Side-chain changes in a nanobody against a Chloroflexota nucleotidyltransferase domain protein

The target was a nucleotidyltransferase domain-containing protein from Chloroflexota. Its site combined an aromatic helical face with neighbouring strands and loops, and was rich in acidic side chains.

Target sequence: MGSNPWVEFDVSACRAYLQARQEQRHQAREQRRRAALRAVRAAACSILPRFPGIRRAYLFGSVLRPGAMRASSDVDVAIEGELSAESYFALWRELERAAAGWLIDLVELDRNPRLAARVRETGELIYERSDSDAESRHCG

Starting binder, a 116-residue nanobody: QLQLVESGGGLVQAGGSMRLSCAASGSSIVIYMGWHRQAPGKQRELVAAILDIKILYDDSVKGRFTISRDNTKNTVYLQMNSLKVEDTAVYYCARRFKGYFAGLYWGQGTQVTVSS

Folding the sequences together gives this model.
């Protein structure tokens, strides 16, 4: 009569089980991150054309990095352009309303040149207003 | 563990002034800082707010109230001048912090009473 197979399987099976659960949690976080990207891209595309002071908008931060986004994370959105206080607050509320439950951290780049350089280098352009010749928008 | 500590309320005569303060414990990055008020039998309404660098005032308080912040003390202020009886309400501090689950975190409120 050999050793209890549950004791031997418990060591080996426990390790495999923990690894599988870790992978499931990683995939769930990635699904949430991709859903956030999709939601905010769509929201920006529908909303930003109504704010003529905005030249460009970007996603940046943890939403763009695999594995970095947590359940408590905000989605970081940056804009280039000038908005009145009323329009800035309105834009923020509209983005959060349309972002499928995600919280939005909205920042203006024109007054933050170090962040602006980083965002232009590593961020994802999600909106660009067309200039004088024809309206052209970058919507993903 | 994050707590908002409101101070400065009380009784004041019409035409007077009062300053409210709202300090937050900790070092969390603050996205939104606002003052809201609720008069008896009415809904809570925005009075003044800071979002990033933009400041918004309700029309009823423009020119009389000033919101400001001291980032080194993690404190937001509401300076209320030329107070009117209709400014009587419970004033609530509200904040949004980066990385928090909930939208707005609220203080307990401080009563402001303006007597004629």
């Amino acid at each position: 009569m050999g050793s209890n197979p549950w004791v031997e399987f418990d060591v080996s099976a426990c390790r495999a089980y923990l690894q599988a659960r870790q992978e499931q949690r990683h995939q769930a976080r990635e699904q949430r991150r991709r859903a956030a990207l999709r939601a905010v891209r769509a929201a920006a595309c529908s909303i930003l054309p109504r704010f003529p002071g905005i030249r460009r908008a970007y996603l940046f931060g943890s939403v763009l990095r695999p594995g970095a986004m947590r359940a408590s994370s905000d989605v970081d959105v940056a804009i280039e352009g000038e908005l009145s206080a009323e329009s800035y607050f309105a834009l923020w509320r509209e983005l959060e309303r349309a972002a499928a439950g995600w919280l939005i951290d909205l920042v203006e780049l024109d007054r933050n040149p170090r962040l602006a350089a980083r965002v232009r280098e590593t961020g994802e352009l999600i909106y660009e207003r067309s200039d004088s010749d024809a309206e052209s928008r970058h919507c993903g | 563990q994050l707590q908002l500590v409101e101070s400065g309320g009380g009784l004041v005569q019409a035409g007077g002034s009062m300053r409210l303060s709202c300090a937050a414990s900790g070092s969390s990055i603050v996205i939104y800082m606002g003052w809201h008020r609720q008069a008896p039998g009415k809904q809570r309404e925005l009075v003044a707010a800071i979002l990033d660098i933009k400041i918004l005032y309700d029309d009823s308080v423009k020119g009389r109230f000033t919101i400001s912040r001291d980032n080194t003390k993690n404190t937001v202020y509401l300076q209320m001048n030329s107070l009117k009886v209709e400014d009587t309400a419970v004033y609530y501090c509200a904040r949004r912090f980066k990385g928090y689950f909930a939208g707005l975190y609220w203080g307990q409120g401080t009563q402001v009473t303006v007597s004629s």

All structures and outcomes here were computed, and none was tested experimentally. Numbering runs sequentially along each chain and follows no antibody scheme.

At the start, binder Y32 in CDR1 and much of CDR2 covered target Y88, F89 and W92, while basic binder residues paired with the surrounding carboxylates. Each variant was made from the current lead, initially the starting binder, and only improvements were carried forward.

1. Carrying R to K at position 96, in CDR3, the binder was predicted to bind far worse than the current lead. The arginine had rested on target W92 and formed a salt bridge with E96; the lysine variant could not be placed reliably. Since the charge was conserved, arginine's reach and flat guanidinium group probably mattered.

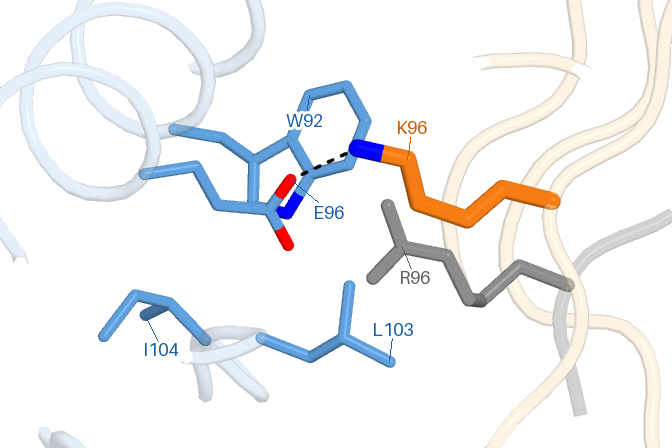
R to K at position 96, with the old side chain gray, the new one orange, and target W92, E96, L103 and I104 blue. In every panel, a dashed line is a polar contact in that particular model; the text follows the consensus of the predictions, so the two can differ.

2. After F to P at position 101, the modelled binder held the target about as tightly as the current lead did. The CDR3 phenylalanine had lain against target A71 and S72. Proline only grazed target L103, but binder A102 settled against that leucine, perhaps compensating. The change was not kept.

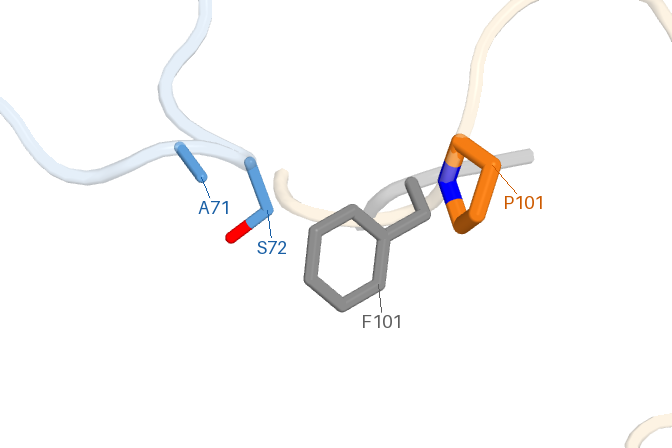
F to P at position 101, with target A71 and S72.

3. Given G to I at position 99, the variant was expected to fall short of the current lead. The glycine backbone had hydrogen-bonded to target S72, and no dependable binding geometry emerged with isoleucine. A branched side chain may have crowded or reshaped this part of CDR3.

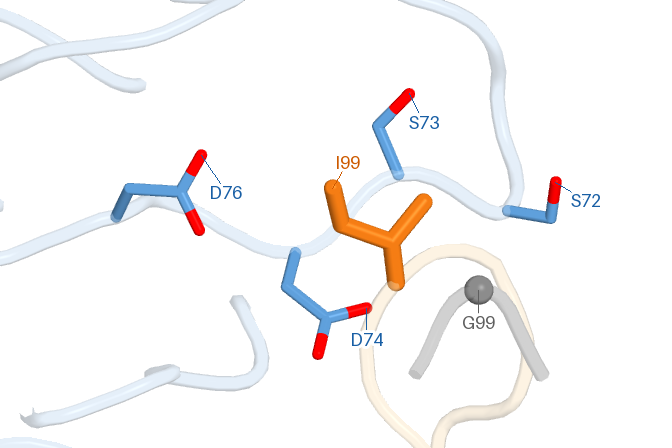
G to I at position 99, overlaid on the earlier pose, with target S72, S73, D74 and D76.

4. Engineered into the current lead, I to R at position 31 loosened predicted binding. The CDR1 isoleucine had leaned on target D105. Arginine might have paired with that acid, but the complex became uncertain, suggesting that fit counted for more than charge here.

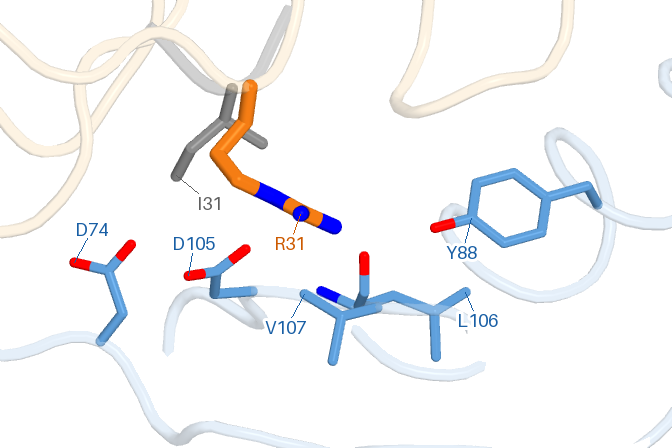
I to R at position 31, overlaid on the earlier pose, with target D74, Y88 and D105.

5. Together, I to S at position 53 and A to R at position 102 greatly strengthened the predicted interaction. Binder I53 had packed against target R111, whereas serine only brushed R111 and E108. Position 102 skimmed target L103 before and after, and binder D52 gained a hydrogen bond to target Y88. A smaller polar residue and an added positive charge may have suited the acidic site, but neither change was isolated. This variant became the current lead.

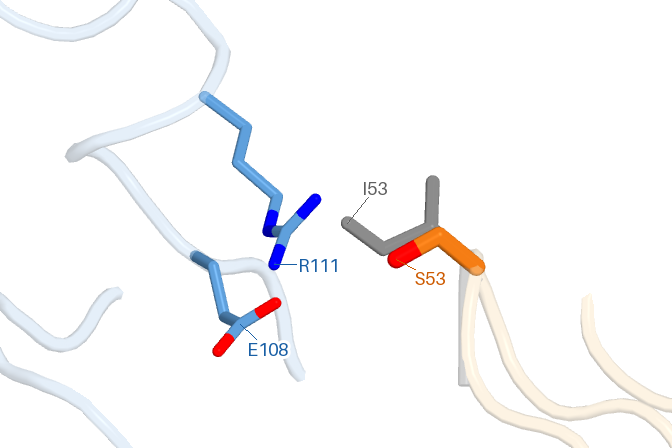
I to S at position 53, with target E108 and R111.

6. With D to T at position 52 and F to I at position 97 in the variant, the current lead remained the better predicted binder. The aspartate, although near the like charge of target E108, had packed and hydrogen-bonded with Y88; threonine scarcely reached target Y88 and L106. Position 97 lost its faint contact with target D74, and binder I31 no longer rested on target D105. Either change could have been responsible.

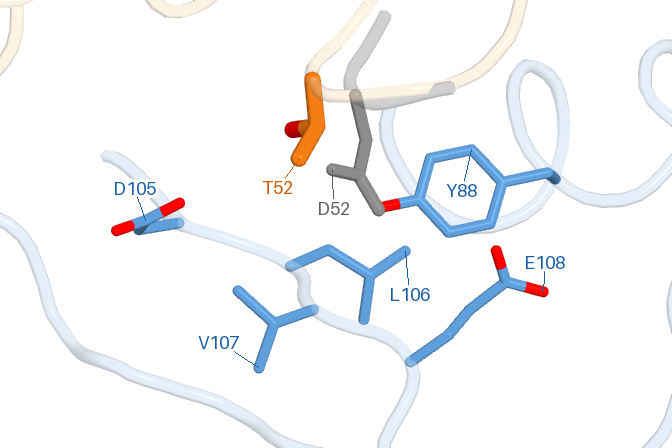
D to T at position 52, with target Y88, D105, L106 and E108.

7. Carrying F to W at position 97, the binder was predicted to bind like the current lead, which stayed in place. Phenylalanine had only grazed target D74, and tryptophan made no lasting contact, consistent with a peripheral position.

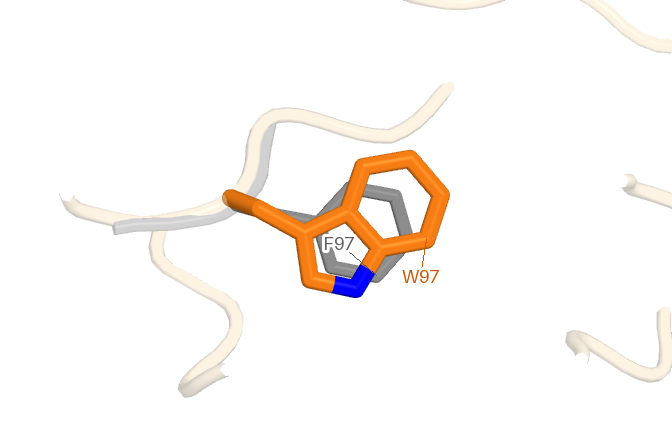
F to W at position 97, with no target residue near enough to draw.

8. After L to I at position 56, in CDR2, the modelled binder held on more loosely than the current lead. Both isomers lay against target E86 and F89. Elsewhere, binder F101 lost its packing against target S72, while binder R102 settled onto target L103. The local contacts did not explain the decline.

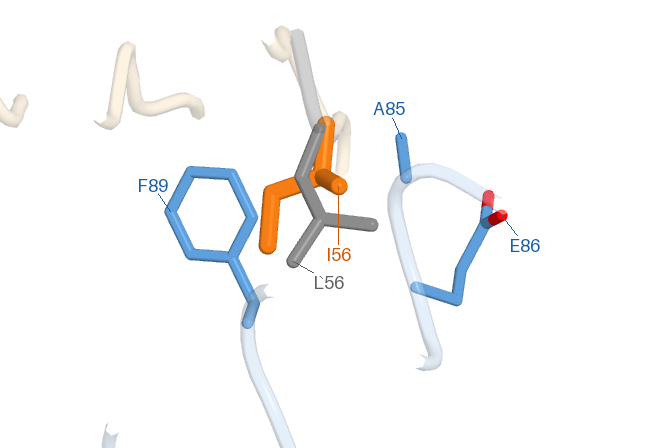
L to I at position 56, with target A85, E86 and F89.

9. Given I to F at position 50, the variant was expected to fall far short of the current lead. Isoleucine had made only marginal contact with target F89, yet the variant had no trustworthy placement. The larger ring may have disturbed the nanobody's own packing around CDR2.

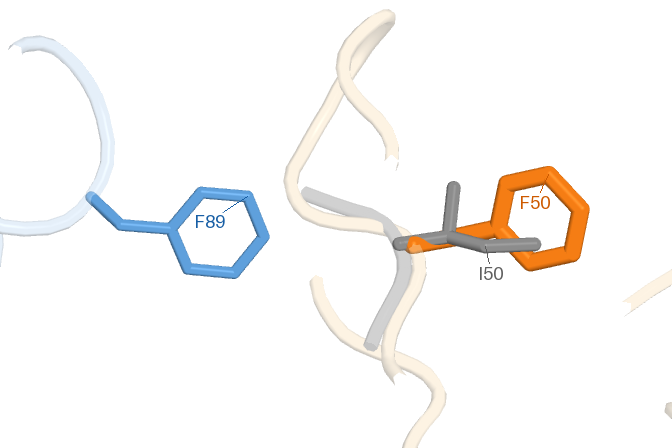
I to F at position 50, overlaid on the earlier pose, with target F89.

10. Introduced into the current lead, A to L at position 49 sharply loosened predicted binding. Alanine had sat against target F89, and with leucine the binding mode was unresolved. There was probably room for little more than a methyl group.

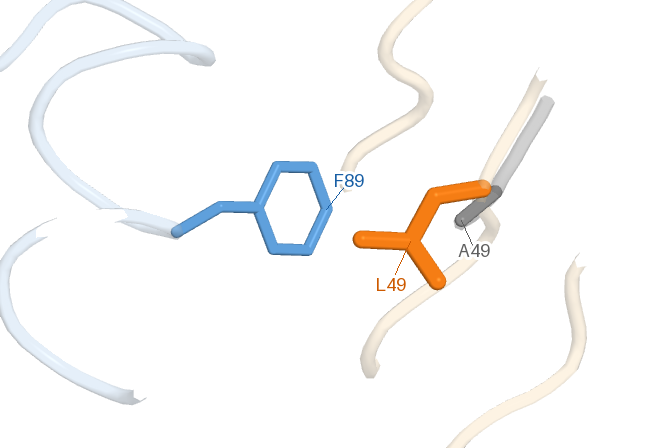
A to L at position 49, with target F89.

11. The effect of R to L at position 96 was a far weaker predicted interaction. Leucine could not reproduce arginine's salt bridge to target E96 beside W92, and no reliable complex emerged. Taken with the lysine variant, this suggested that neither charge nor hydrophobicity sufficed alone.

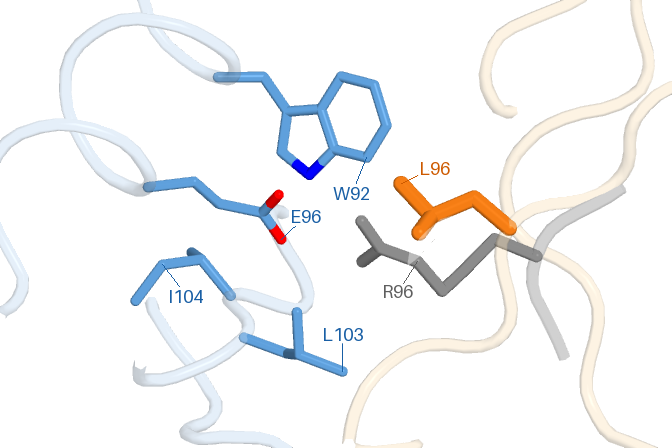
R to L at position 96, overlaid on the earlier pose, with target W92, E96, L103 and I104.

12. When I to V at position 31 was combined with Y to F at position 32, the current lead was by far the better predicted binder. Valine traded packing against target D105 for a glancing contact with D74, while phenylalanine, like tyrosine, met target F89 and W92. Binder S53 gained a hydrogen bond to target R111, but binder G99 lost its backbone bond to target D74, and binder F101 its packing against target S72. The costs of the missing methyl and hydroxyl groups could not be separated.

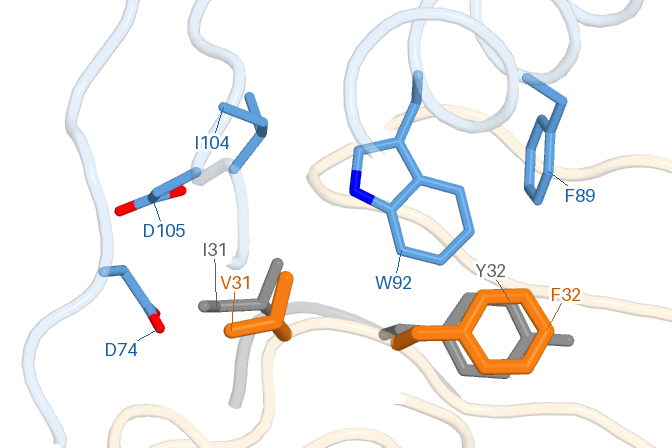
I to V at position 31 and Y to F at position 32, with target D74, F89, W92 and D105.

13. Carrying F to S at position 101, the binder was predicted to bind better than the current lead, and replaced it. The ring had rested on target S72, whereas serine only brushed S72 and L103, so contacts did not explain the gain. A small polar residue may have suited this spot better than phenylalanine or proline.

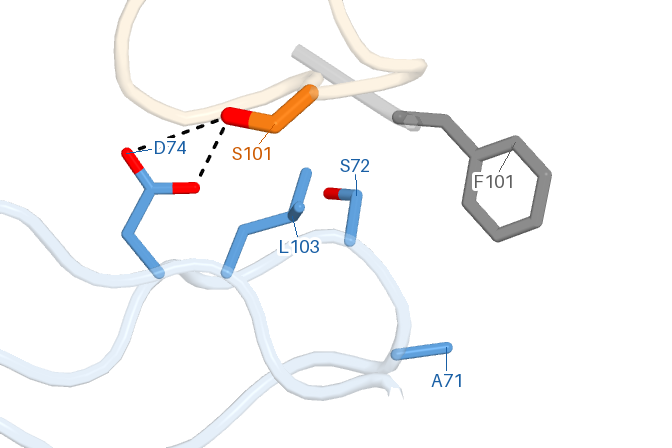
F to S at position 101, with target A71, S72, D74 and L103.

14. After L to Q at position 51, the modelled binder held the target more loosely than the current lead did. Glutamine kept leucine's contacts with target Y88, F89 and W92, but binder D52 lost its hydrogen bond to target Y88. Burying a polar amide among aromatic rings was probably costly.

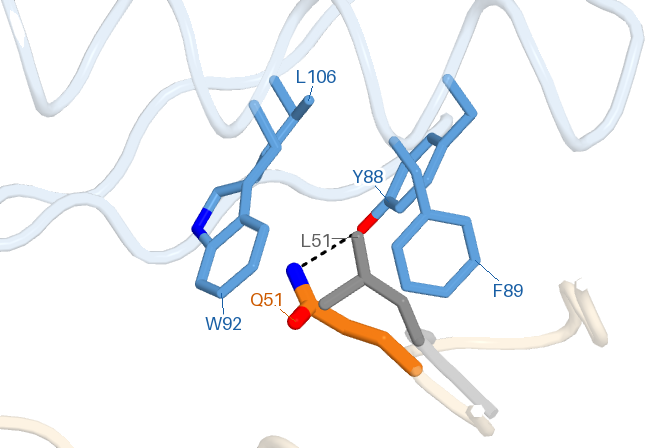
L to Q at position 51, with target Y88, F89, W92 and L106.

15. Given L to Y at position 51, the variant was expected to bind less well than the current lead. Tyrosine retained the aromatic partners, reached target L106, and hydrogen-bonded to target W92 and the L106 backbone. These additions may not have repaid the cost of accommodating a larger, more polar group.

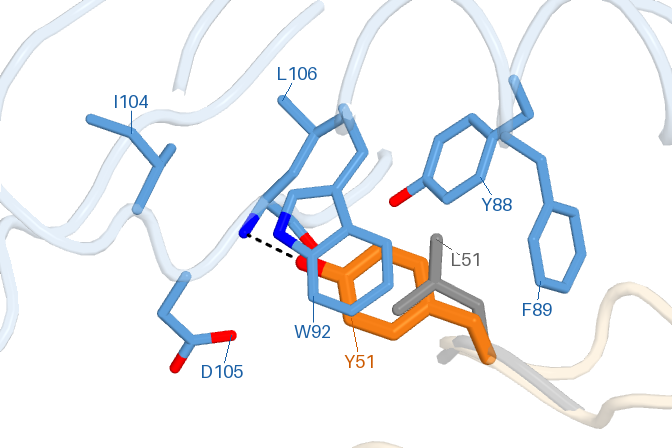
L to Y at position 51, with target Y88, F89, W92 and L106.

16. Built into the current lead, L to I at position 51 greatly loosened predicted binding. Leucine had nestled among target Y88, F89 and W92, but its isomer gave no dependable complex. With size and hydrophobicity conserved, branching next to the backbone was the likely difficulty.

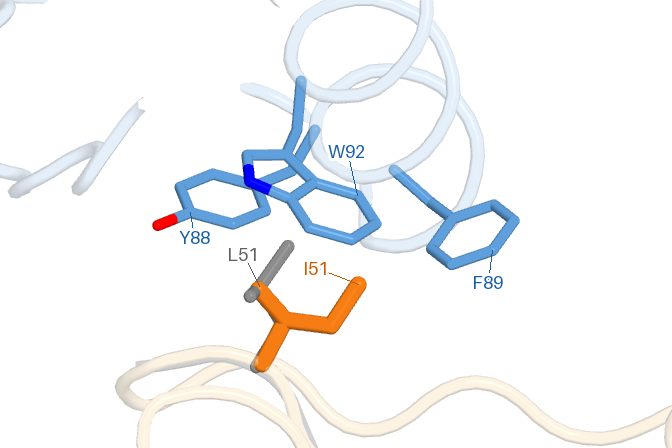
L to I at position 51, with target Y88, F89 and W92.

17. The effect of D to R at position 52 was a stronger predicted interaction. Aspartate had packed against target Y88 and hydrogen-bonded to it and to the E108 backbone; arginine instead formed a salt bridge with target D105. That pairing probably helped, since removing the negative charge in the earlier double variant with threonine had brought no gain. The change was kept.

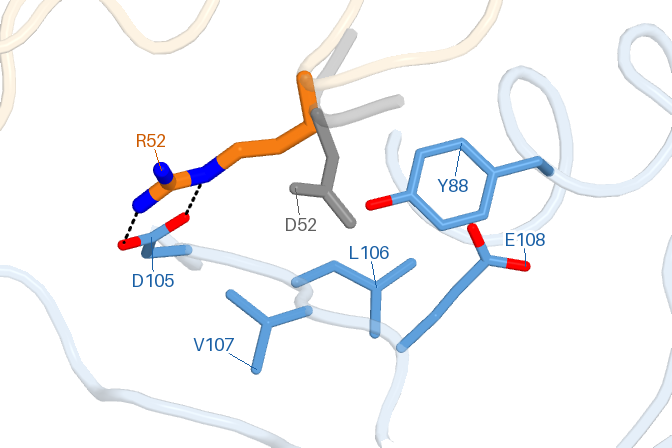
D to R at position 52, with target Y88, D105 and E108.

Variant 17 was the best overall, with a confidently modelled interface and far better predicted binding than the start. It carried D to R at position 52, I to S at position 53, F to S at position 101 and A to R at position 102.

Final sequence: QLQLVESGGGLVQAGGSMRLSCAASGSSIVIYMGWHRQAPGKQRELVAAILRSKILYDDSVKGRFTISRDNTKNTVYLQMNSLKVEDTAVYYCARRFKGYSRGLYWGQGTQVTVSS

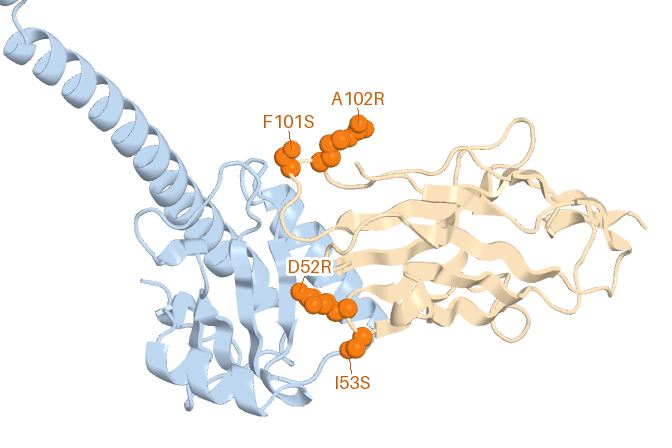
The final complex, with the target pale blue, the binder pale orange and the side chains that differ from the start as orange spheres.

The predictions favored a closely fitted hydrophobic centre ringed by positive charge. Binder Y32, A49, L51 and L56 covered the target's aromatic face, with alanine preferred at 49 and leucine at 51 and 56, while binder I31 lay against target D105. Around them, binder R52 paired with target D105, binder K54 with target E108, binder R96 with target D74 and E96, and binder K98 with target D76 and D105. Near target S72, the small binder residues G99 and S101 were favored; binder S53 and R102 were supported only as a pair. The predictions argued against extra bulk at binder positions 49, 50 and 99, polar residues at 51, isoleucine at 51 or 56, arginine at 31, trimming 31 and 32 together, and replacing R96 even with lysine.